Reading an antibody interface with a YcfA-like protein

The target is a YcfA-like protein with this sequence: MSNIPAVTGKKMISALKKAGFIVARVKGSHHFLIHSDGRRTVIPVHGKETIGKGLFAQILRDCELTVNEFIDLL

The starting binder is an antibody Fv with these heavy and light variable domains: VH: QVQLVQSGAEVKKPGASVKVSCKASGYNFIGYAIHWVRQAPGQGLEWMGWIVALFNRKNYAQKVQGRVTMTADTSTSTAYMDLRSLRSDDTAVYYCARLDFETHENVWGQGTTVTVSS VL: DIVMTQTPLSLSVTPGQPASISCKSSQSLLGGDGYHYLYWYLQKPGQPPQLLIYEASNRASGVPDRFSGSGSGTDFTLKISRVEAEDVGIYYCMQSLHTRFTFGQGTKVEIK

Structure prediction before any mutation:
């Protein structure tokens, strides 16, 4: 139903930083983000390549964000 | 410089409520968790919950679920912990804390003594 | 919730002697990034807790090198190589792997 935005890993990280996530570690393309309330996720960064729909949904579940809340961070 | 300053000591009777404040400064309050931890006399630390003002997110320890409400006022950068239906075993020092996993600097408030007695 | 179990609960140490505190969690504290989300705190009398060790084995800023943390999975240890009078207080392990943080019961360290 809702349109899932097409975002790169870099843009997704920038949005999540506004919600208080920080990049704790980088291993290759994998950026591990943590929040002071214990939430965690992993975001691959591949230049201009956008995050696939399945991974996008998983990242939002990890971050406990709705699509609309995430869009507000963009 | 991150600082957390708490409201003063409270003396309450059983059945009353207490609301402890925690004023934050020196960082972006809205996106980071404020944790509440209490310690009864002679006892260990007990985590009570956290609040994140952004999107009004909170989580409470099971032992106090139903009696505690945590709120935040972003205009004053102040977190609140409201504990209802007080019992004598709620007598404790109540701390707020900001736990930083990037810098590994933890900032704790000075503590608020709440005494519940007849 | 992850249960954190400390042993011993009380420890009386001759100054200059080593001390060791165990912390066991009810489930692994290993994160997906390969780090253990286990922390050690010292609470000196009349003070809020202060961080000693983060991520199982890293000393926080200003913590003397006589303190060391080790362990993995569910079993963690804090060691003090030579206990000094200023080390008196209650030591806690804490986990932040899950959104409901939990502390161990605490270990009171006293000087004989």
């Amino acid at each position: 139903m809702s349109n899932i935005p097409a975002v790169t890993g870099k843009k997704m990280i920038s949005a999540l930083k506004k919600a208080g996530f920080i990049v704790a570690r980088v291993k290759g393309s994998h950026h591990f983000l943590i929040h002071s309330d214990g939430r965690r996720t992993v975001i691959p960064v591949h230049g201009k390549e956008t995050i696939g729909k399945g991974l996008f949904a998983q990242i939002l579940r990890d971050c406990e964000l709705t699509v609309n809340e995430f869009i507000d961070l963009l | 410089q991150v600082q957390l300053v708490q409201s003063g000591a409270e003396v309450k009777k059983p059945g009353a409520s207490v609301k402890v404040s925690c004023k934050a400064s020196g960082y972006n309050f809205i996106g980071y968790a404020i944790h509440w931890v209490r310690q009864a006399p002679g006892q260990g630390l007990e985590w009570m919950g956290w609040i994140v003002a952004l999107f009004n997110r909170k989580n409470y320890a099971q032992k106090v679920q139903g009696r505690v409400t945590m709120t935040a006022d972003t205009s004053t950068s102040t977190a609140y912990m409201d504990l209802r239906s007080l019992r004598s075993d709620d007598t404790a020092v109540y701390y707020c804390a900001r736990l930083d996993f990037e810098t590994h600097e933890n900032v704790w408030g000075q503590g608020t003594t709440v005494t519940v007695s007849s | 919730d992850i249960v954190m179990t400390q042993t011993p609960l009380s420890l009386s140490v001759t100054p200059g002697q080593p001390a060791s505190i165990s912390c066991k969690s009810s489930q692994s504290l290993l994160g997906g990034d390969g780090y253990h989300y286990l922390y050690w705190y010292l609470q000196k009398p009349g003070q809020p807790p202060q961080l000693l060790i983060y991520e199982a084995s890293n000393r926080a800023s200003g913590v003397p090198d006589r303190f060391s943390g080790s362990g993995s999975g569910t079993d963690f240890t804090l060691k003090i190589s030579r206990v000094e009078a200023e080390d008196v207080g209650i030591y806690y392990c804490m986990q932040s792997l899950h959104t409901r943080f939990t502390f161990g019961q605490g270990t009171k360290v006293e000087i004989k």

Numbering runs sequentially along each chain, without an antibody numbering scheme, and binder residues are marked heavy or light. Every structure and outcome here is computed, and none has been checked by experiment.

The site centers on a short target loop, S36 and D37, between two strands. Heavy A33, H35 and W50 hydrogen bond to it. On one side, the light chain meets a strand surface bearing target R25 and R40 and the nonpolar F32, I34 and V42. On the other, CDR-H2 reaches target A19, E69 and L73 in helices and E64 and L65 in a loop. Each design is made from the baseline, the best binder so far, and compared with it.

The first design combines light Y35Q and light Y37R in CDR-L1, and predicted affinity decreases. Light Q35 rests against target R25 as the tyrosine does. Light R37 also keeps its predecessor's contact with target R40, but brings a positive charge close to both target arginines. Repulsion is a plausible cost, although the two replacements are not tested separately. The starting sequence remains the baseline.

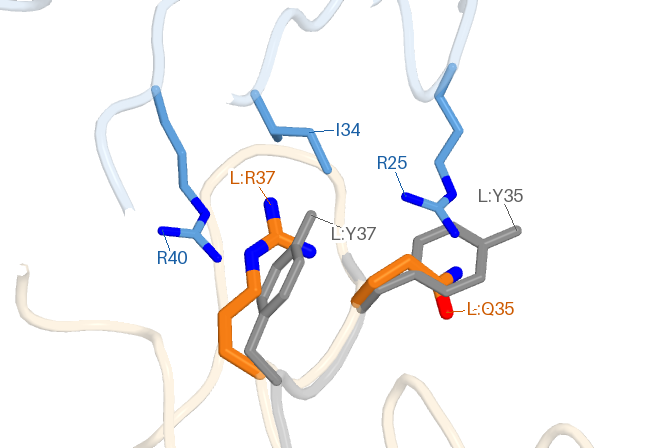
Light Y35Q and Y37R beside target R25, I34 and R40, with old side chains in gray, new ones in orange and target residues in blue. Only one of the repeated predictions is pictured each time, with dashes for its possible hydrogen bonds; a bond that most other predictions lack is treated as absent in the text.

Heavy V52I, in CDR-H2, gives a far poorer predicted binder. The valine sits against target H35 and D37, whereas with isoleucine the complex cannot be modelled reliably. Isoleucine is only one methylene group larger, which suggests that there is very little spare room here. The valine stays.

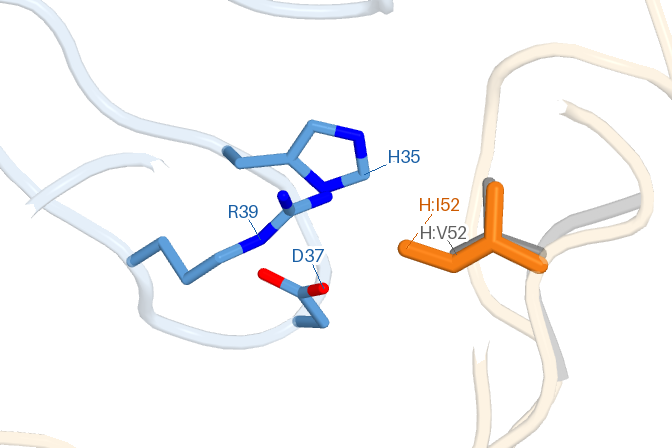
Heavy V52I with target H35, D37 and R39.

With heavy V52H and heavy L54Q, both in CDR-H2, predicted affinity decreases sharply. In the baseline, heavy V52 touches target H35 and D37, and heavy L54 touches target A19. The new design has no dependable placement on the target, so its contacts are unknown. A bulky histidine fits the idea of crowding at heavy position 52, but the polar glutamine may contribute too. Neither is kept.

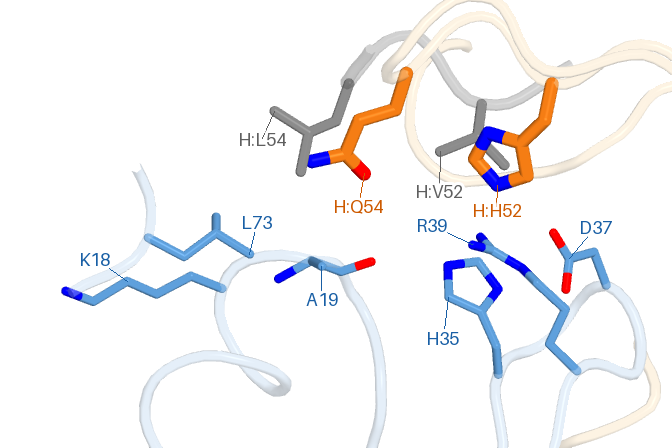
Heavy V52H and L54Q near target A19, H35 and D37.

The design with heavy L99E in CDR-H3 and light E55D in CDR-L2 ranks worse. Heavy position 99 only grazes target S36 with either side chain. Light D55 preserves the salt bridge to target R25, but light D33 loses its own salt bridge and packing with that arginine, and backbone hydrogen bonds from light D33 and G34 appear instead. Heavy F55 also loses target L73. The shorter acid may rearrange the network around target R25, a reminder that keeping a charge need not keep its geometry. The baseline is unchanged.

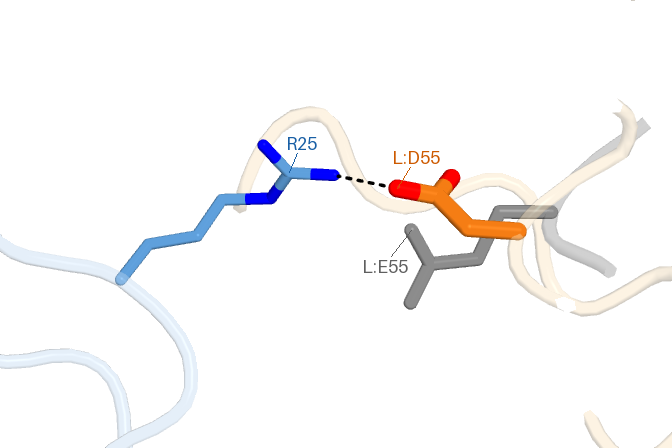
Light E55D with target R25.

Heavy Y32L, in CDR-H1, is predicted to be roughly neutral. The tyrosine has only marginal contact with target I22 and S36, while the leucine lies against target G20. Trading one small contact for another apparently matters little, and the baseline keeps its tyrosine.

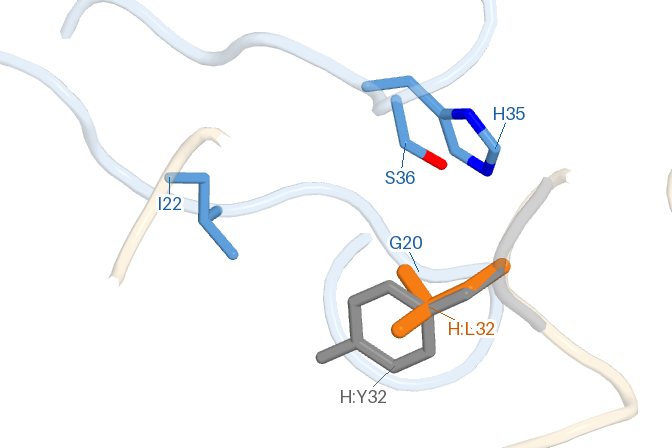
Heavy Y32L among target G20, I22, H35 and S36.

Combining heavy L54H, heavy F101Q and light T99Y makes predicted affinity much lower. Heavy H54 still meets target A19. In CDR-H3, however, the phenylalanine that covers target I34, H35 and S36 gives way to a glutamine that merely brushes S36. In CDR-L3, light T99 hydrogen bonds to the backbone of target D37, and the tyrosine finds no lasting partner. Heavy F55 loses target L73 as well. The losses around the central loop probably matter, though their shares cannot be separated. All three replacements are dropped.

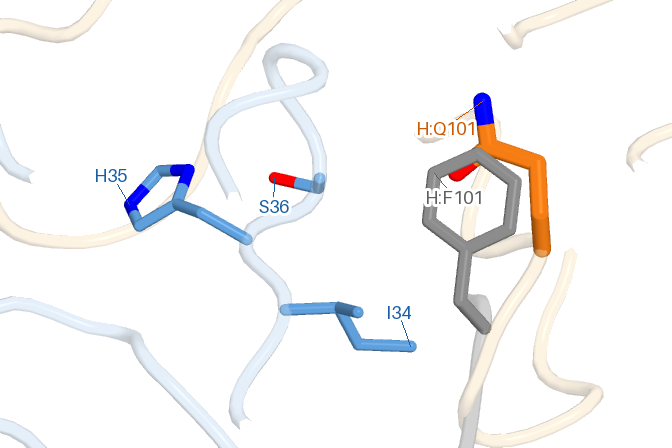
Heavy F101Q with target I34, H35 and S36.

Light Y37W with light F101H yields a poorer predicted binder. The tryptophan retains target R40 and adds I34, and light T99 gains contact with target R39. In CDR-L3, light F101 lies against target D37 and G38, while the histidine exchanges that packing for a hydrogen bond to the D37 backbone. The lost packing may outweigh the gains, but the contacts alone do not settle this. The baseline stands.

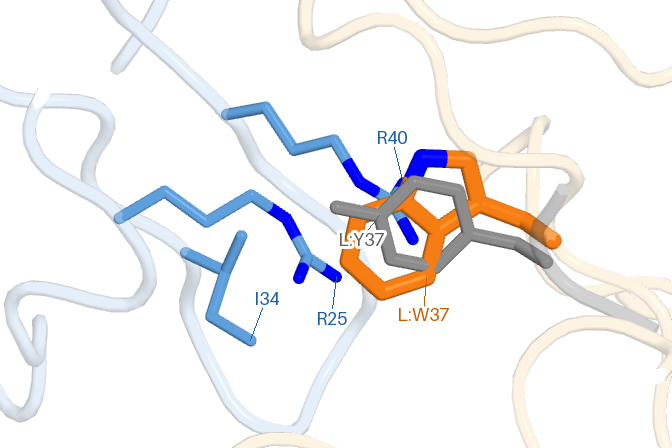
Light Y37W beside target R25, I34 and R40.

With light G32I, in CDR-L1, predicted affinity increases. Glycine has no side chain and scarcely reaches target F32, whereas isoleucine settles against both target F32 and V42. Since this is the only replacement, the gain belongs to it, most likely because it buries a nonpolar patch on the strands. This design becomes the baseline.

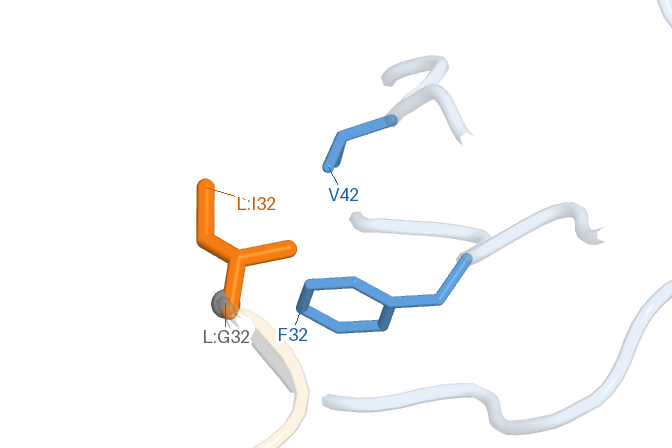
Light G32I with target F32 and V42.

Heavy F55Y and light Y35D together are predicted to be strongly deleterious. Heavy F55, in CDR-H2, contacts target L65, E69 and L73. The tyrosine adds a hydrogen bond to the backbone of target E69 but loses L73. Light D35 stays against target R25 and adds a salt bridge. Elsewhere, light Y37 gains target I34 and light S96 gains a hydrogen bond to target R40, while heavy R57 loses its packing with target R39. New polar contacts thus guarantee nothing. One possibility is that a hydroxyl suits the leucine patch poorly, and another is that the aspartate is costly to strip of water. Neither replacement is carried forward.

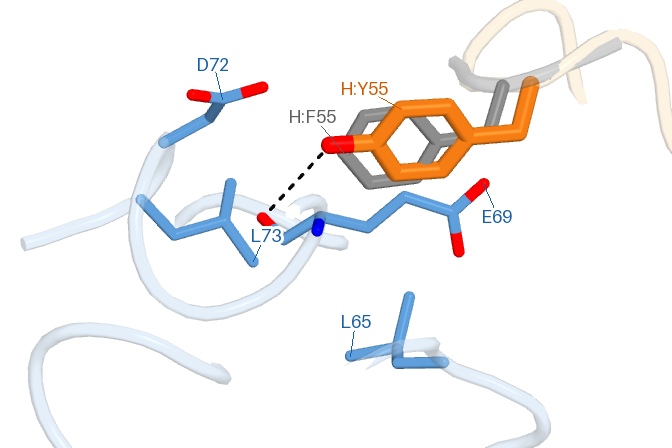
Heavy F55Y among target L65, E69, D72 and L73.

Pairing heavy L54F with heavy F55R gives a design that ranks far worse. Heavy F54 keeps target A19 and reaches L73, and heavy F101 gains contact with target H35. Heavy R55 forms a salt bridge with target E69 but gives up both leucines that the original ring touches. As in the previous design, a polar bond seems a poor substitute for nonpolar packing at heavy position 55, although a second replacement again clouds the comparison. The pair is discarded.

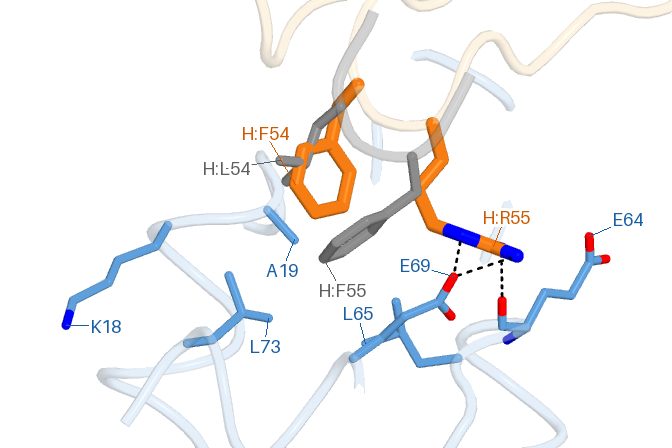
Heavy L54F and F55R near target A19, L65, E69 and L73.

For heavy A33D in CDR-H1 with heavy E102R in CDR-H3, predicted affinity is far lower. In the baseline, heavy A33 tucks against target S36 and D37 and hydrogen bonds to S36 through its backbone, while heavy E102 rests on target I22. No trustworthy arrangement emerges for the new complex. An aspartate would plausibly crowd the loop and repel target D37, but an effect of the arginine cannot be excluded. The baseline holds.

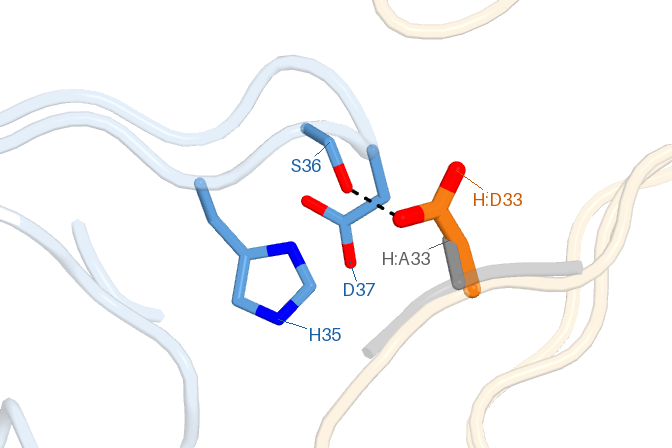
Heavy A33D with target H35, S36 and D37.

Heavy L54V, heavy E102I and light D33Y produce a much poorer predicted binder. The two original heavy residues touch target A19 and I22, respectively. Light D33, in CDR-L1, does more: it lies against target R25 and F32, forms a salt bridge with R25, and makes a backbone hydrogen bond to K27. Tyrosine cannot supply that charge, which makes it a reasonable suspect, but the new model is too uncertain to show what happens. None of the three is retained.

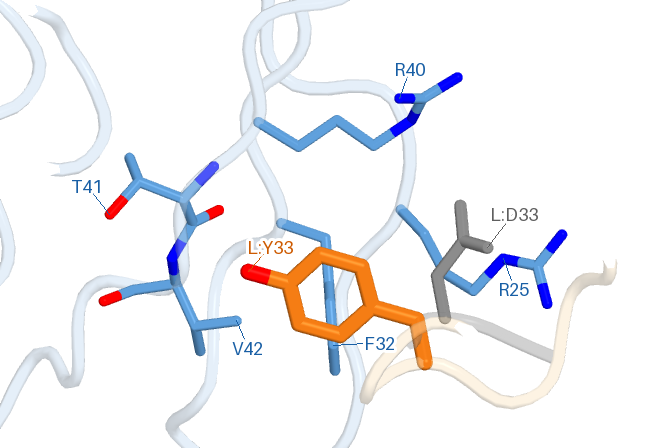
Light D33Y near target R25, F32, R40 and V42.

Heavy Y32F with light L97V is predicted to be beneficial. In the current baseline heavy Y32 lies against target G20, and the phenylalanine instead meets target S36 in the central loop. Light V97, in CDR-L3, keeps the hydrogen bond to target R40, as a bond made by the backbone can. Light I32 also extends its contact to target T41. Either packing change could explain the gain, and both replacements enter the baseline.

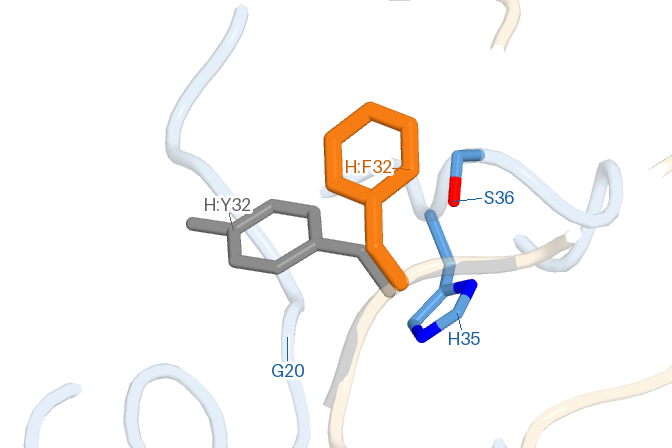
Heavy Y32F with target G20, H35 and S36.

When heavy R57K in CDR-H2 joins light H98T in CDR-L3, predicted affinity is higher. The arginine forms a salt bridge with target E64 but also presses against the like-charged target R39. The lysine hydrogen bonds to the backbone of target E64 and pairs with E69, without that close approach of positive charges. Light H98 has no consistent contact, and the threonine only skims target D37, G38 and R40. Better charge placement is the likelier explanation, though it is not isolated. Both replacements are carried forward.

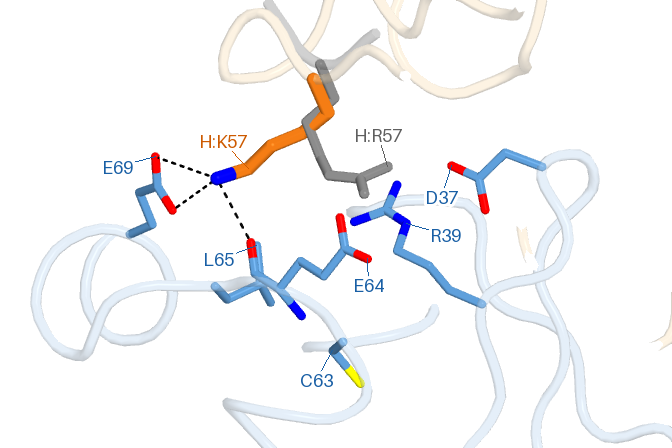
Heavy R57K among target R39, E64, L65 and E69.

The design with heavy G31I, heavy V52T and light S96A ranks better. Heavy I31, in CDR-H1, keeps the backbone hydrogen bond to target H35 and adds packing against target A19 and G20. Heavy T52 still touches target H35 and turns the valine's packing against D37 into a hydrogen bond. Threonine is close to valine in size, so this agrees with a tight space that excludes isoleucine and histidine. Light A96, in CDR-L3, retains the backbone bond to target R40, and heavy K57 gains packing with target R39. The credit belongs to the three as a set, and they join the baseline.

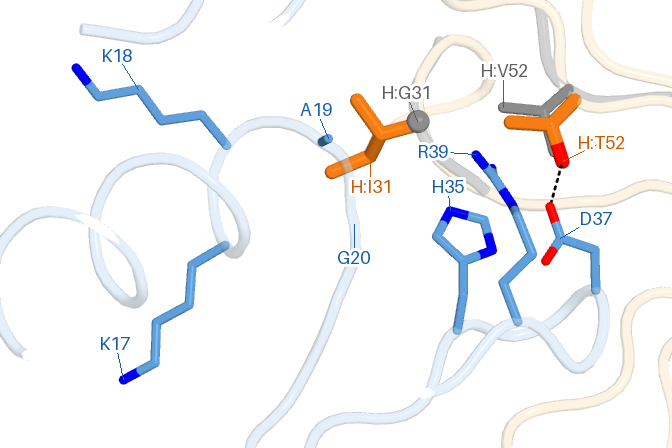
Heavy G31I and V52T near target A19, G20, H35 and D37.

The best design overall carries heavy G31I, Y32F, V52T and R57K with light G32I, S96A, L97V and H98T. Its predicted affinity is far higher than that of the start, and its interface is modelled with confidence.

Its sequence is: VH: QVQLVQSGAEVKKPGASVKVSCKASGYNFIIFAIHWVRQAPGQGLEWMGWITALFNKKNYAQKVQGRVTMTADTSTSTAYMDLRSLRSDDTAVYYCARLDFETHENVWGQGTTVTVSS VL: DIVMTQTPLSLSVTPGQPASISCKSSQSLLGIDGYHYLYWYLQKPGQPPQLLIYEASNRASGVPDRFSGSGSGTDFTLKISRVEAEDVGIYYCMQAVTTRFTFGQGTKVEIK

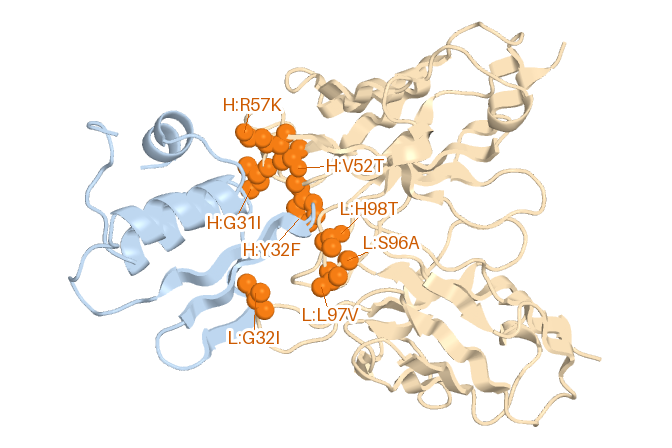
The whole final complex, with the target in pale blue, the binder in pale orange and side chains that differ from the start as orange spheres.

Against this target, the predictions favor a close fit around the loop at S36 and D37. That means a small heavy A33, a valine-sized residue such as threonine at heavy position 52, hydrogen bonds from heavy H35 and W50, and phenylalanines at heavy positions 32 and 101 and light position 101. Around this center they favor nonpolar packing: light I32 on target F32 and V42, the one gain traced to a single replacement, along with heavy I31 and L54 on target A19 and heavy F55 on target L65 and L73.

They also favor matched charges, with light D33 and E55 at target R25 and heavy K57 at target E69. Light positions 96 and 97 hold target R40 through their backbones and accept smaller side chains. The clearest thing to avoid is extra bulk at heavy position 52. The combined replacements further caution against a positive charge beside target R25 and R40, an acid beside target D37, and trading a well-packed phenylalanine for a hydrogen bond or salt bridge.